Mutating a nanobody against 4-hydroxy-3-methylbut-2-en-1-yl diphosphate synthase

The target is this enzyme from Nitrososphaerota, possibly a single domain of it: MDPRVKKAVAAKIDEAISNADEVYRIQSKLGIAGGADFAFGIAIGRIYNSFHYQTRRILGRNATAAEFSEFLSLLSSRTPEIRRAFSK

The starting nanobody, numbered sequentially along its chain: QVQLQESGGGLVQAGGSLRLSCAASGSFFSILVSGWYRQAPGKQRELVAHSDIFGNTDYADSVKGRFTISRDNAKNTVYLQMNSLKPEDTAVYYCNAHALGRGGYIPQYWGQGTQVTVSS

This is the structural model for those sequences.
């Protein structure tokens, strides 16, 4: 994974952790009863979209399978941290 | 929660072919990326090939043109067709997968490995 893409994705993960309450507010306003799992899913979706967006913006192309594998490894290593932000 | 079962390894003469299979079973929604890694005695494990749900494939330079990764999503199985095998392809071959599980969790799984031995 390009170091610039990796840095942007890491920052998005940090943002998702820091702003967990914002996701809960959205879920509440929409009347969605999915609990912490739904909110976590929103956070993962934002991080996933950021990976593709940053790859296209920085590299001018779609991610390779190897880059996607590395992204999934990064996401997996940070998942306990992200889950804790939504399981309070 | 996910088990990866490898098959198709064995002994083959140089110039021969083998087809490795890796079937995923257990509790998951989707396999996002599958791949093959190999480790020869005294060497570090190295990537051989990746395949993702978007149809992208990647290969190590040492196997390009000789190996082909493919997937059968209905069977949750990934294949590695190995042609024009060389003695330097001798290694334990490991299946690897990133699987989408419950709650948006995406863990990585490894198979036990299958031995490929290429005799000269």
């Amino acid at each position: 994974m390009d170091p610039r893409v990796k840095k942007a994705v890491a920052a998005k993960i940090d943002e998702a952790i820091s702003n967990a309450d914002e996701v809960y507010r959205i879920q509440s306003k929409l009347g969605i009863a999915g609990g912490a799992d739904f909110a976590f899913g929103i956070a993962i979706g934002r991080i996933y979209n950021s990976f593709h967006y940053q790859t296209r913006r920085i590299l001018g192309r779609n991610a390779t399978a190897a880059e996607f594998s590395e992204f999934l490894s990064l996401l997996s290593s940070r998942t306990p941290e992200i889950r804790r932000a939504f399981s309070k | 929660q996910v088990q990866l079962q490898e098959s198709g390894g064995g002994l083959v003469q140089a110039g021969g072919s083998l087809r490795l299979s890796c079937a995923a079973s257990g509790s998951f929604f989707s396999i996002l990326v599958s791949g093959w890694y190999r480790q020869a005695p005294g060497k570090q494990r190295e990537l051989v090939a990746h395949s993702d749900i978007f149809g992208n494939t990647d290969y190590a330079d040492s196997v390009k043109g000789r190996f082909t990764i493919s997937r059968d999503n209905a069977k949750n199985t990934v294949y590695l067709q190995m042609n024009s095998l060389k003695p330097e392809d001798t290694a334990v071959y490991y299946c690897n997968a990133h699987a989408l599980g419950r709650g948006g969790y995406i863990p990585q799984y490894w198979g036990q490995g299958t031995q490929v031995t290429v005799s000269s």

All structures and mutation effects here are computed predictions, not measurements.

What happens when the binder's phenylalanine 54 goes to histidine, glycine 104 to phenylalanine and proline 107 to histidine?

Result: Predicted binding is stronger, and this becomes the working design. In CDR2, His54 trades packing on target Phe68 for a hydrogen bond to target Tyr48. In CDR3, Phe104 covers target Phe40 and Gly41, a patch glycine hardly reached, while position 107 still only grazes target Ser76. Binder His98 also moves its hydrogen bond from target Ser69 to Ser73. Both the polar bond and the added ring plausibly help.

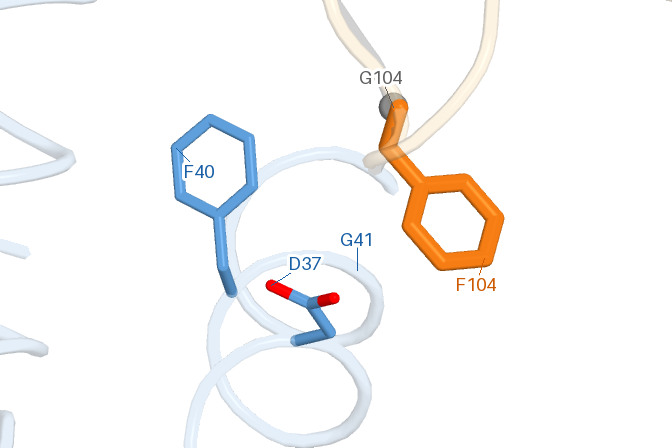
Glycine 104 to phenylalanine near target Asp37, Phe40 and Gly41, with the old side chain gray, the new one orange and target residues blue. Here and below, any dashes link polar atoms that lie close in one sampled model; the text counts only contacts that most of the models share.

How does the binder fare with valine 33 to leucine, aspartate 58 to asparagine and tyrosine 105 to tryptophan?

Result: It falls far behind in the prediction, with no reliable pose. In the working design, CDR1's Val33 rests on target Phe68, Ser69 and Leu72, Asp58 hydrogen-bonds to the target's Ala66 backbone, and Tyr105 lies against target Thr79 and Arg83. Any of the mutations could be responsible.

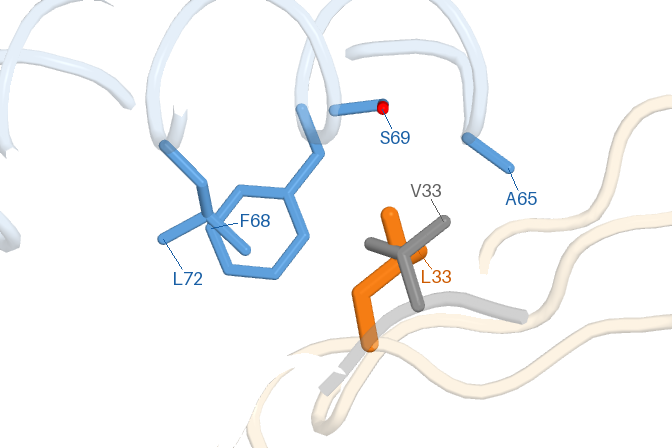
Valine 33 to leucine near target Phe68, Ser69 and Leu72.

What about aspartate 52 to histidine with asparagine 56 to alanine, both in CDR2?

Result: The design badly underperforms in silico and cannot be placed with confidence. Binder Asp52 sat against target Ala65 and Phe68, where a ring may not fit. Alanine cannot supply Asn56's side-chain hydrogen bond to the target's Ala63 backbone.

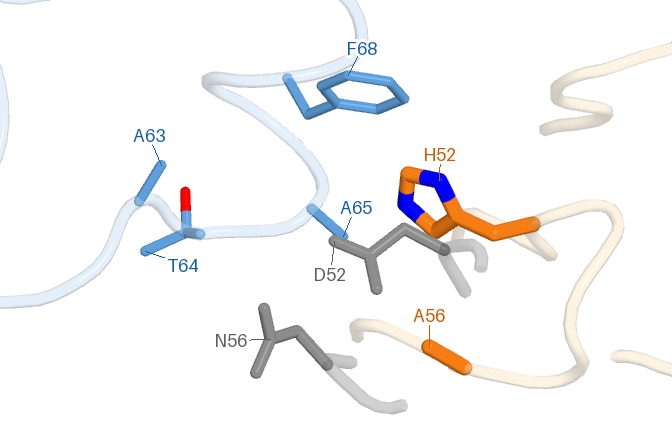
Aspartate 52 to histidine and asparagine 56 to alanine near target Ala63, Ala65 and Phe68.

What does threonine 57 to tryptophan do in the same loop?

Result: Predicted binding is much weaker, and the pose is uncertain. Thr57 only brushes target Ala65, so lost contacts explain little. The bulky ring may disturb the loop.

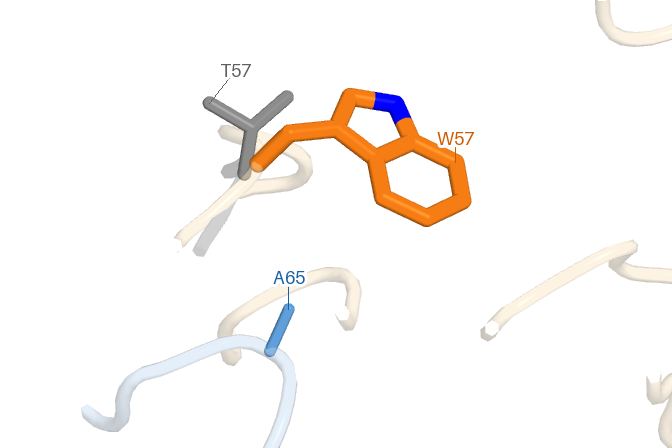
Threonine 57 to tryptophan near target Ala65, overlaid on the earlier design's pose.

How does the binder respond to histidine 54 to isoleucine?

Result: It is predicted to bind far more weakly, with no dependable pose. Isoleucine cannot make histidine's hydrogen bond to target Tyr48. The starting phenylalanine gave a pose without that bond, so a flat ring may matter too.

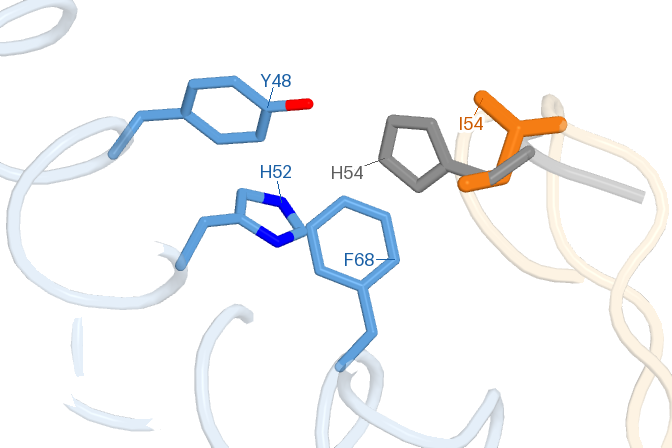
Histidine 54 to isoleucine near target Tyr48, His52 and Phe68.

What follows from leucine 32 to glycine in CDR1?

Result: This design comes out far behind in the prediction and lacks a convincing pose. Leu32 nestles against target Phe68 and Leu72. Glycine probably leaves that hydrophobic patch uncovered and may loosen the loop.

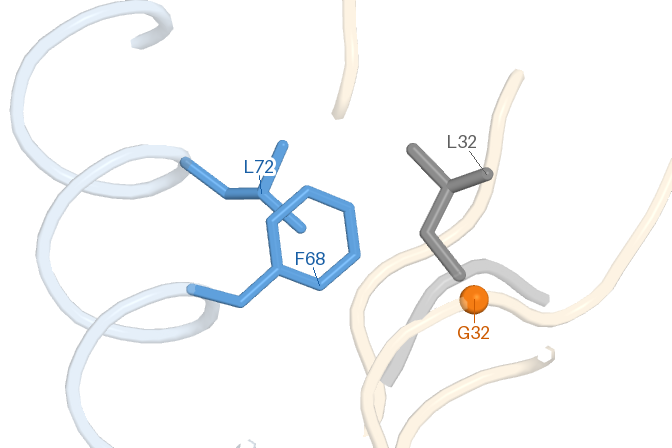
Leucine 32 to glycine near target Phe68 and Leu72, overlaid on the earlier design's pose.

What is the effect of histidine 98 to phenylalanine in CDR3?

Result: It outperforms the working design in silico and replaces it. His98 touched target Ser69 and Leu72 and hydrogen-bonded to Ser73, whereas Phe98 simply packs against Leu72 and Ser73. A nonpolar ring beside the target's leucine seems worth more than the hydrogen bond.

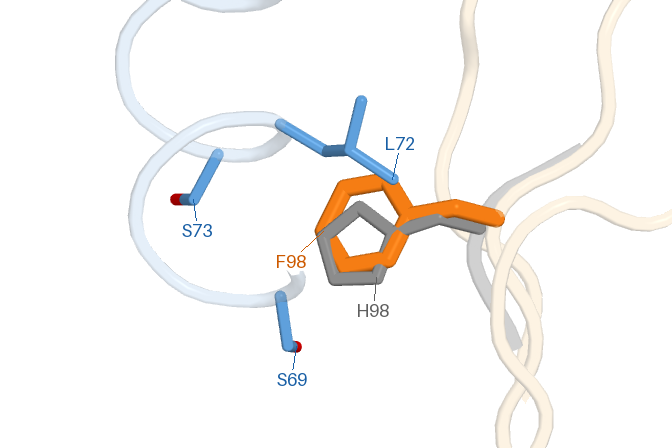
Histidine 98 to phenylalanine near target Ser69, Leu72 and Ser73.

How do asparagine 56 to aspartate, threonine 57 to aspartate and isoleucine 106 to glutamine work together?

Result: Predicted binding is much weaker, and no trustworthy pose emerges. Asn56 bonded to the target's Ala63 backbone, Thr57 skimmed target Ala65, and Ile106's backbone bonded to target Ser76. The aspartates may crowd negative charge beside binder Asp58, and glutamine makes a greasy position polar, but these effects cannot be separated.

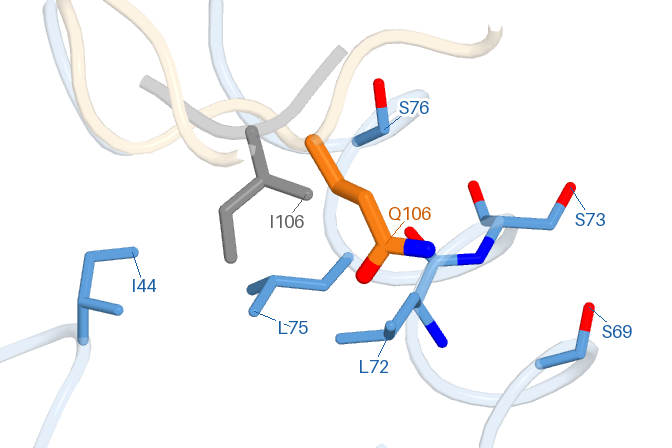
Isoleucine 106 to glutamine near target Leu72, Leu75 and Ser76, overlaid on the earlier design's pose.

What happens in CDR3 with glycine 103 to arginine and tyrosine 105 to glutamate?

Result: The design comes out ahead in the prediction, and both mutations are kept. Arg103 retains glycine's backbone hydrogen bond to target Arg83 and adds a salt bridge to target Asp37, though it brings positive charge near Arg83. Glu105 gives up tyrosine's packing on target Thr79 and Arg83 and its hydrogen bond to the latter. The salt bridge may outweigh these losses, but neither mutation is tested alone.

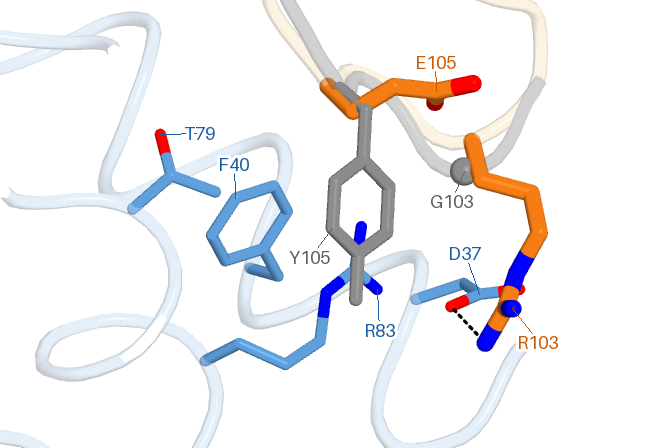
Glycine 103 to arginine and tyrosine 105 to glutamate near target Asp37, Thr79 and Arg83.

What if the binder's phenylalanine 104 goes back to glycine?

Result: Predicted binding is far weaker. The ring lay across target Asp37, Phe40 and Gly41, while glycine scarcely reaches Phe40 and Ile44. This lone mutation shows that the side chain matters, probably by filling the space over the target's glycine.

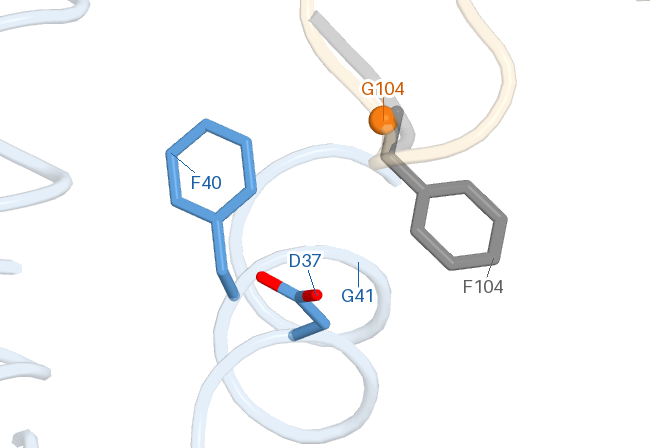
Phenylalanine 104 to glycine near target Asp37, Phe40 and Gly41.

How does aspartate 58 to tryptophan in CDR2 compare?

Result: It underperforms by a wide margin in silico. Trp58 still touches target Ala66 but loses the hydrogen bond to its backbone and the packing on Ala65. Binder His50 also slips off Ala66. A small, charged group seems to suit this spot near the start of a target helix.

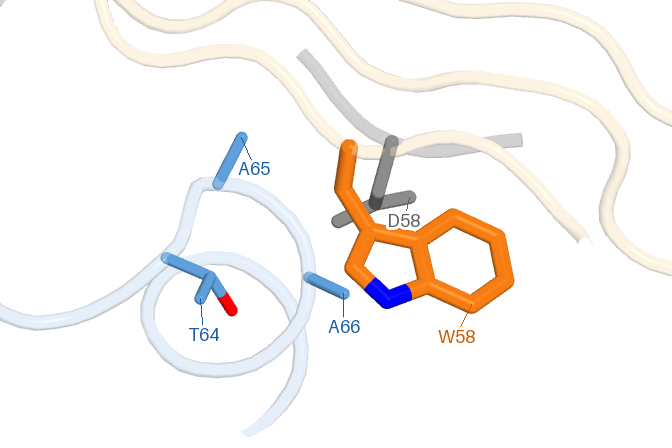
Aspartate 58 to tryptophan near target Thr64, Ala65 and Ala66.

What comes of valine 33 to leucine with glutamate 105 to aspartate?

Result: The binder is predicted to bind more tightly, making this the working design. Leu33 keeps target Ser69 and Leu72 but leaves Phe68, and binder His50 shifts from target Ala66 to Ala65. Asp105, like glutamate, makes only glancing contact. The contacts do not clearly explain the gain, but leucine 33 is evidently acceptable here despite its part in an earlier setback.

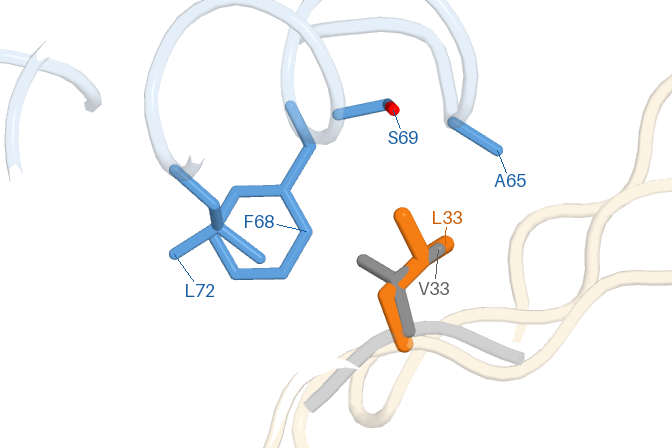
Valine 33 to leucine near target Phe68, Ser69 and Leu72.

What about isoleucine 53 to phenylalanine and aspartate 58 to threonine in CDR2?

Result: The pair lands far behind in the prediction. Phe53 presses on target Tyr48 and Phe68, which isoleucine only grazed, but binder His54 loses its packing on target His52 and Phe68. Thr58 keeps the bond to the target's Ala66 backbone, yet both it and binder Asp52 lose target Ala65. The new ring may displace its neighbors, or the missing charge may matter.

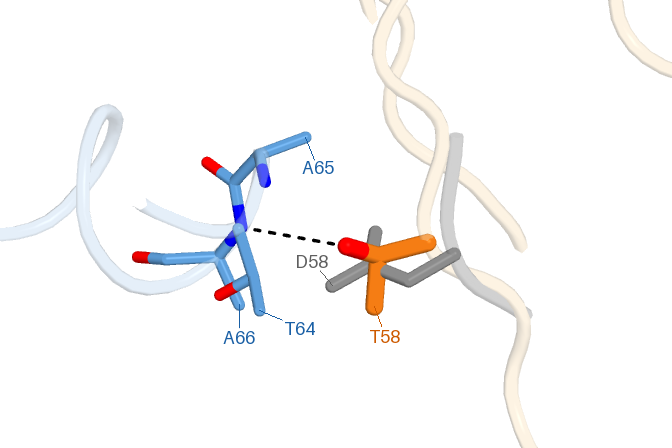
Aspartate 58 to threonine near target Thr64, Ala65 and Ala66.

How does the binder do with histidine 50 to valine and isoleucine 106 to valine?

Result: Predicted binding is about the same, so the working design stays. Val50 meets target Ala65 as histidine did. Val106 keeps target Leu75 and the backbone bond to Ser76 but loses Leu72. Both positions appear to accept a smaller hydrophobic side chain.

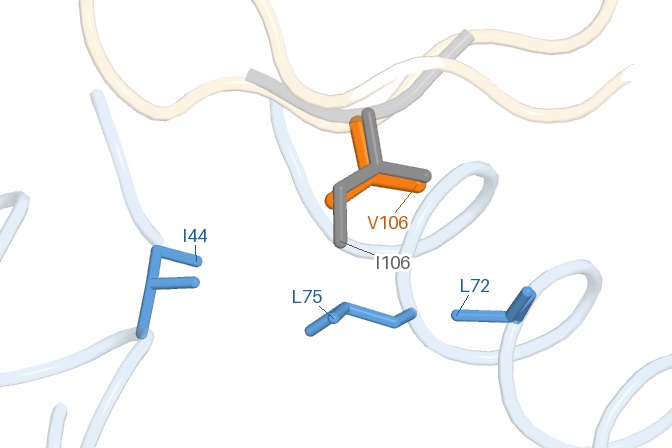
Isoleucine 106 to valine near target Ile44, Leu72 and Leu75.

And with aspartate 105 to glutamate alongside isoleucine 106 to valine?

Result: The design comes out level in the prediction and is not adopted. The longer Glu105 packs against target Phe40, Thr79 and Arg83 and forms a salt bridge with Arg83, while Val106 preserves isoleucine's contacts. An exposed salt bridge may gain little over contact with water.

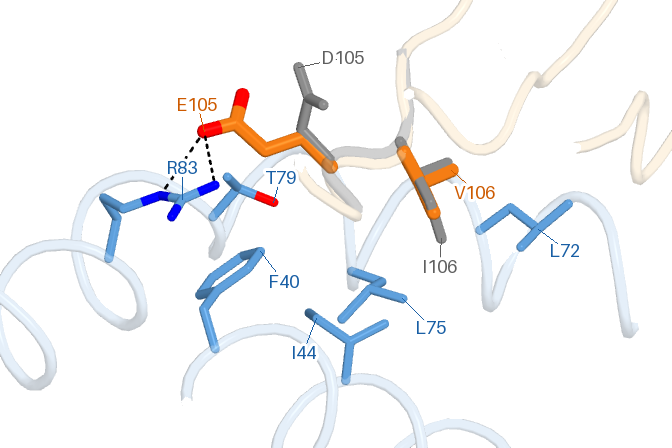
Aspartate 105 to glutamate and isoleucine 106 to valine near target Phe40, Leu75 and Arg83.

What does aspartate 105 to glutamate do when paired with glutamine 108 to lysine?

Result: Performance in silico is essentially unchanged, and neither mutation is kept. This time Glu105 only skims target Phe40, Thr79 and Arg83, so its salt bridge looks unreliable. Binder position 108 has no lasting target contact with either side chain.

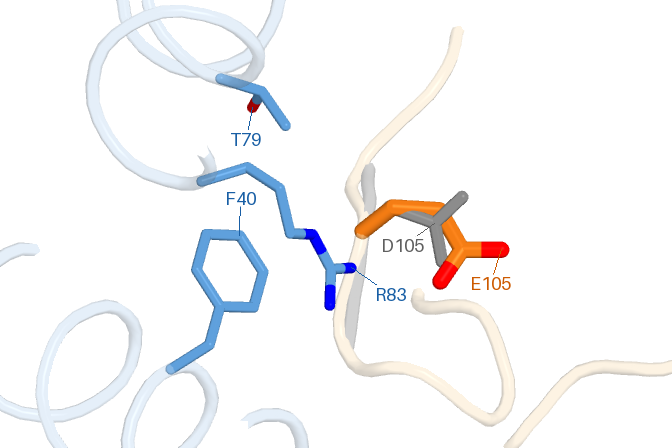
Aspartate 105 to glutamate near target Phe40, Thr79 and Arg83.

What is the outcome of aspartate 52 to glutamate with phenylalanine 104 to leucine?

Result: Predicted binding is weaker. Glu52 keeps target Ala65 and Phe68, but binder His54 loses its packing on target His52 and Phe68. Leu104 covers target Phe40 and Gly41 without reaching Asp37. Either a nudged CDR2 or the loss of the broad ring could be the cause.

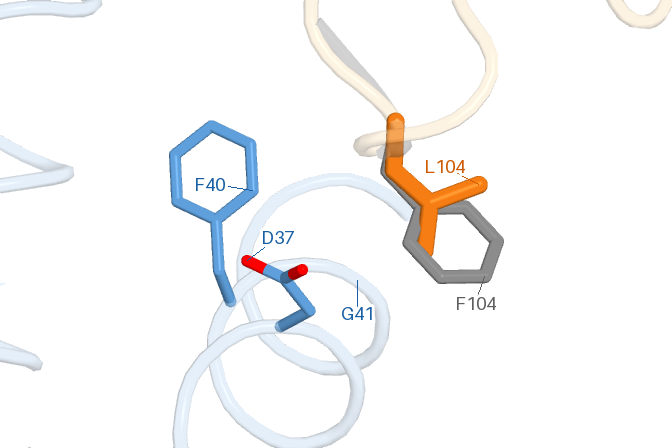
Phenylalanine 104 to leucine near target Asp37, Phe40 and Gly41.

How do leucine 33 to threonine and aspartate 105 to isoleucine affect the binder?

Result: It is predicted to bind much more weakly. Thr33 adds target Phe68 to its contacts with Ser69 and Leu72, and Ile105 packs on target Arg83, so contacts alone do not explain the drop. A hydroxyl in a hydrophobic patch, or the loss of negative charge beside Arg83, may be costly.

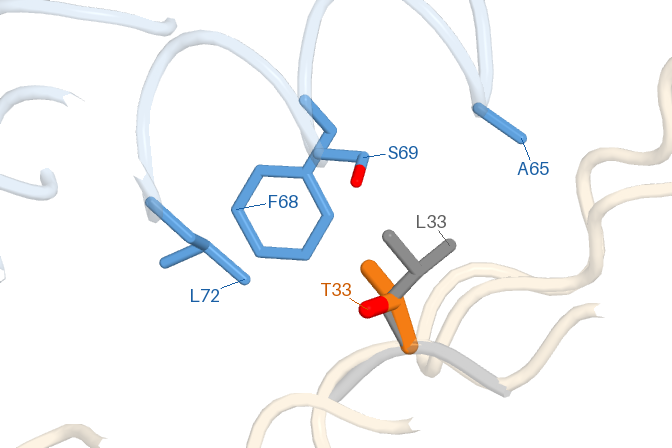
Leucine 33 to threonine near target Phe68, Ser69 and Leu72.

What happens with leucine 32 to tryptophan, aspartate 52 to valine and isoleucine 106 to glutamine?

Result: The design trails far behind in the prediction, without a credible pose. Leu32 packed on target Phe68 and Leu72, Asp52 on Ala65 and Phe68, and Ile106 on Leu72 and Leu75. Added bulk, lost charge and added polarity could each upset these contacts.

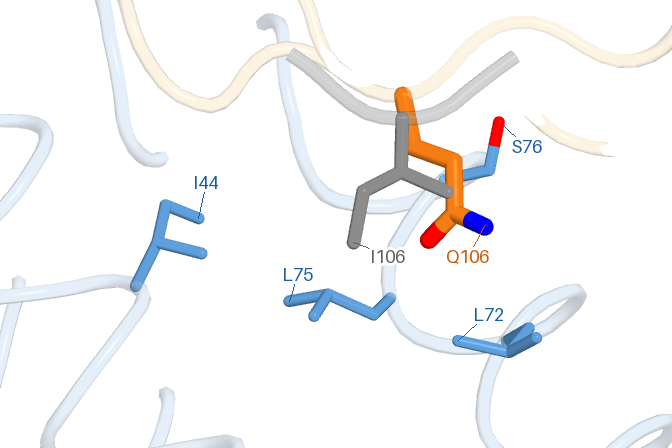
Isoleucine 106 to glutamine near target Leu72, Leu75 and Ser76, overlaid on the earlier design's pose.

The best design overall carries Leu33, His54, Phe98, Arg103, Phe104, Asp105 and His107. It has a confidently modelled interface and is predicted to bind far more tightly than the starting nanobody.

Its sequence: QVQLQESGGGLVQAGGSLRLSCAASGSFFSILLSGWYRQAPGKQRELVAHSDIHGNTDYADSVKGRFTISRDNAKNTVYLQMNSLKPEDTAVYYCNAFALGRRFDIHQYWGQGTQVTVSS

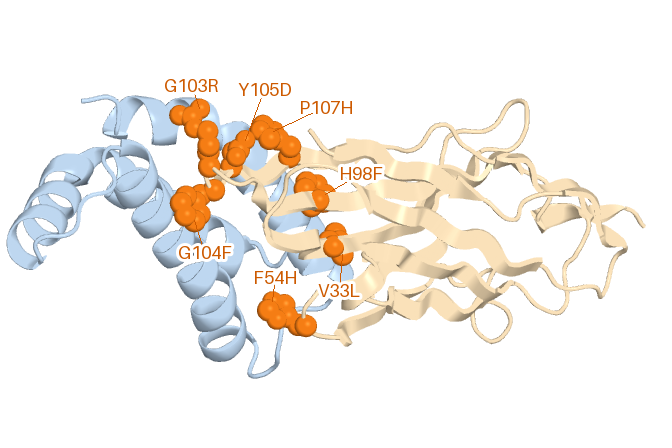
The final complex, with the target pale blue, the binder pale orange and side chains that differ from the start as orange spheres.

The predictions favor hydrophobic cover of the target's Phe68, Leu72 and Leu75, supplied by binder Leu32, Leu33, Phe98 and isoleucine or valine at 106. They also favor binder Phe104 over target Phe40 and Gly41, and His54 hydrogen-bonding to target Tyr48 and His52. The best designs hold the target's Ala63 to Ala66 stretch with small polar residues, binder Asp52, Asn56 and Asp58, and pair binder Arg103 with target Asp37, with either acidic residue at 105.

The predictions disfavor glycine at binder positions 32 and 104, isoleucine at 54, and tryptophan at 57 or 58. Polar side chains at 33 or 106 and replacements of Asp52 also look risky, though they appear only alongside other mutations.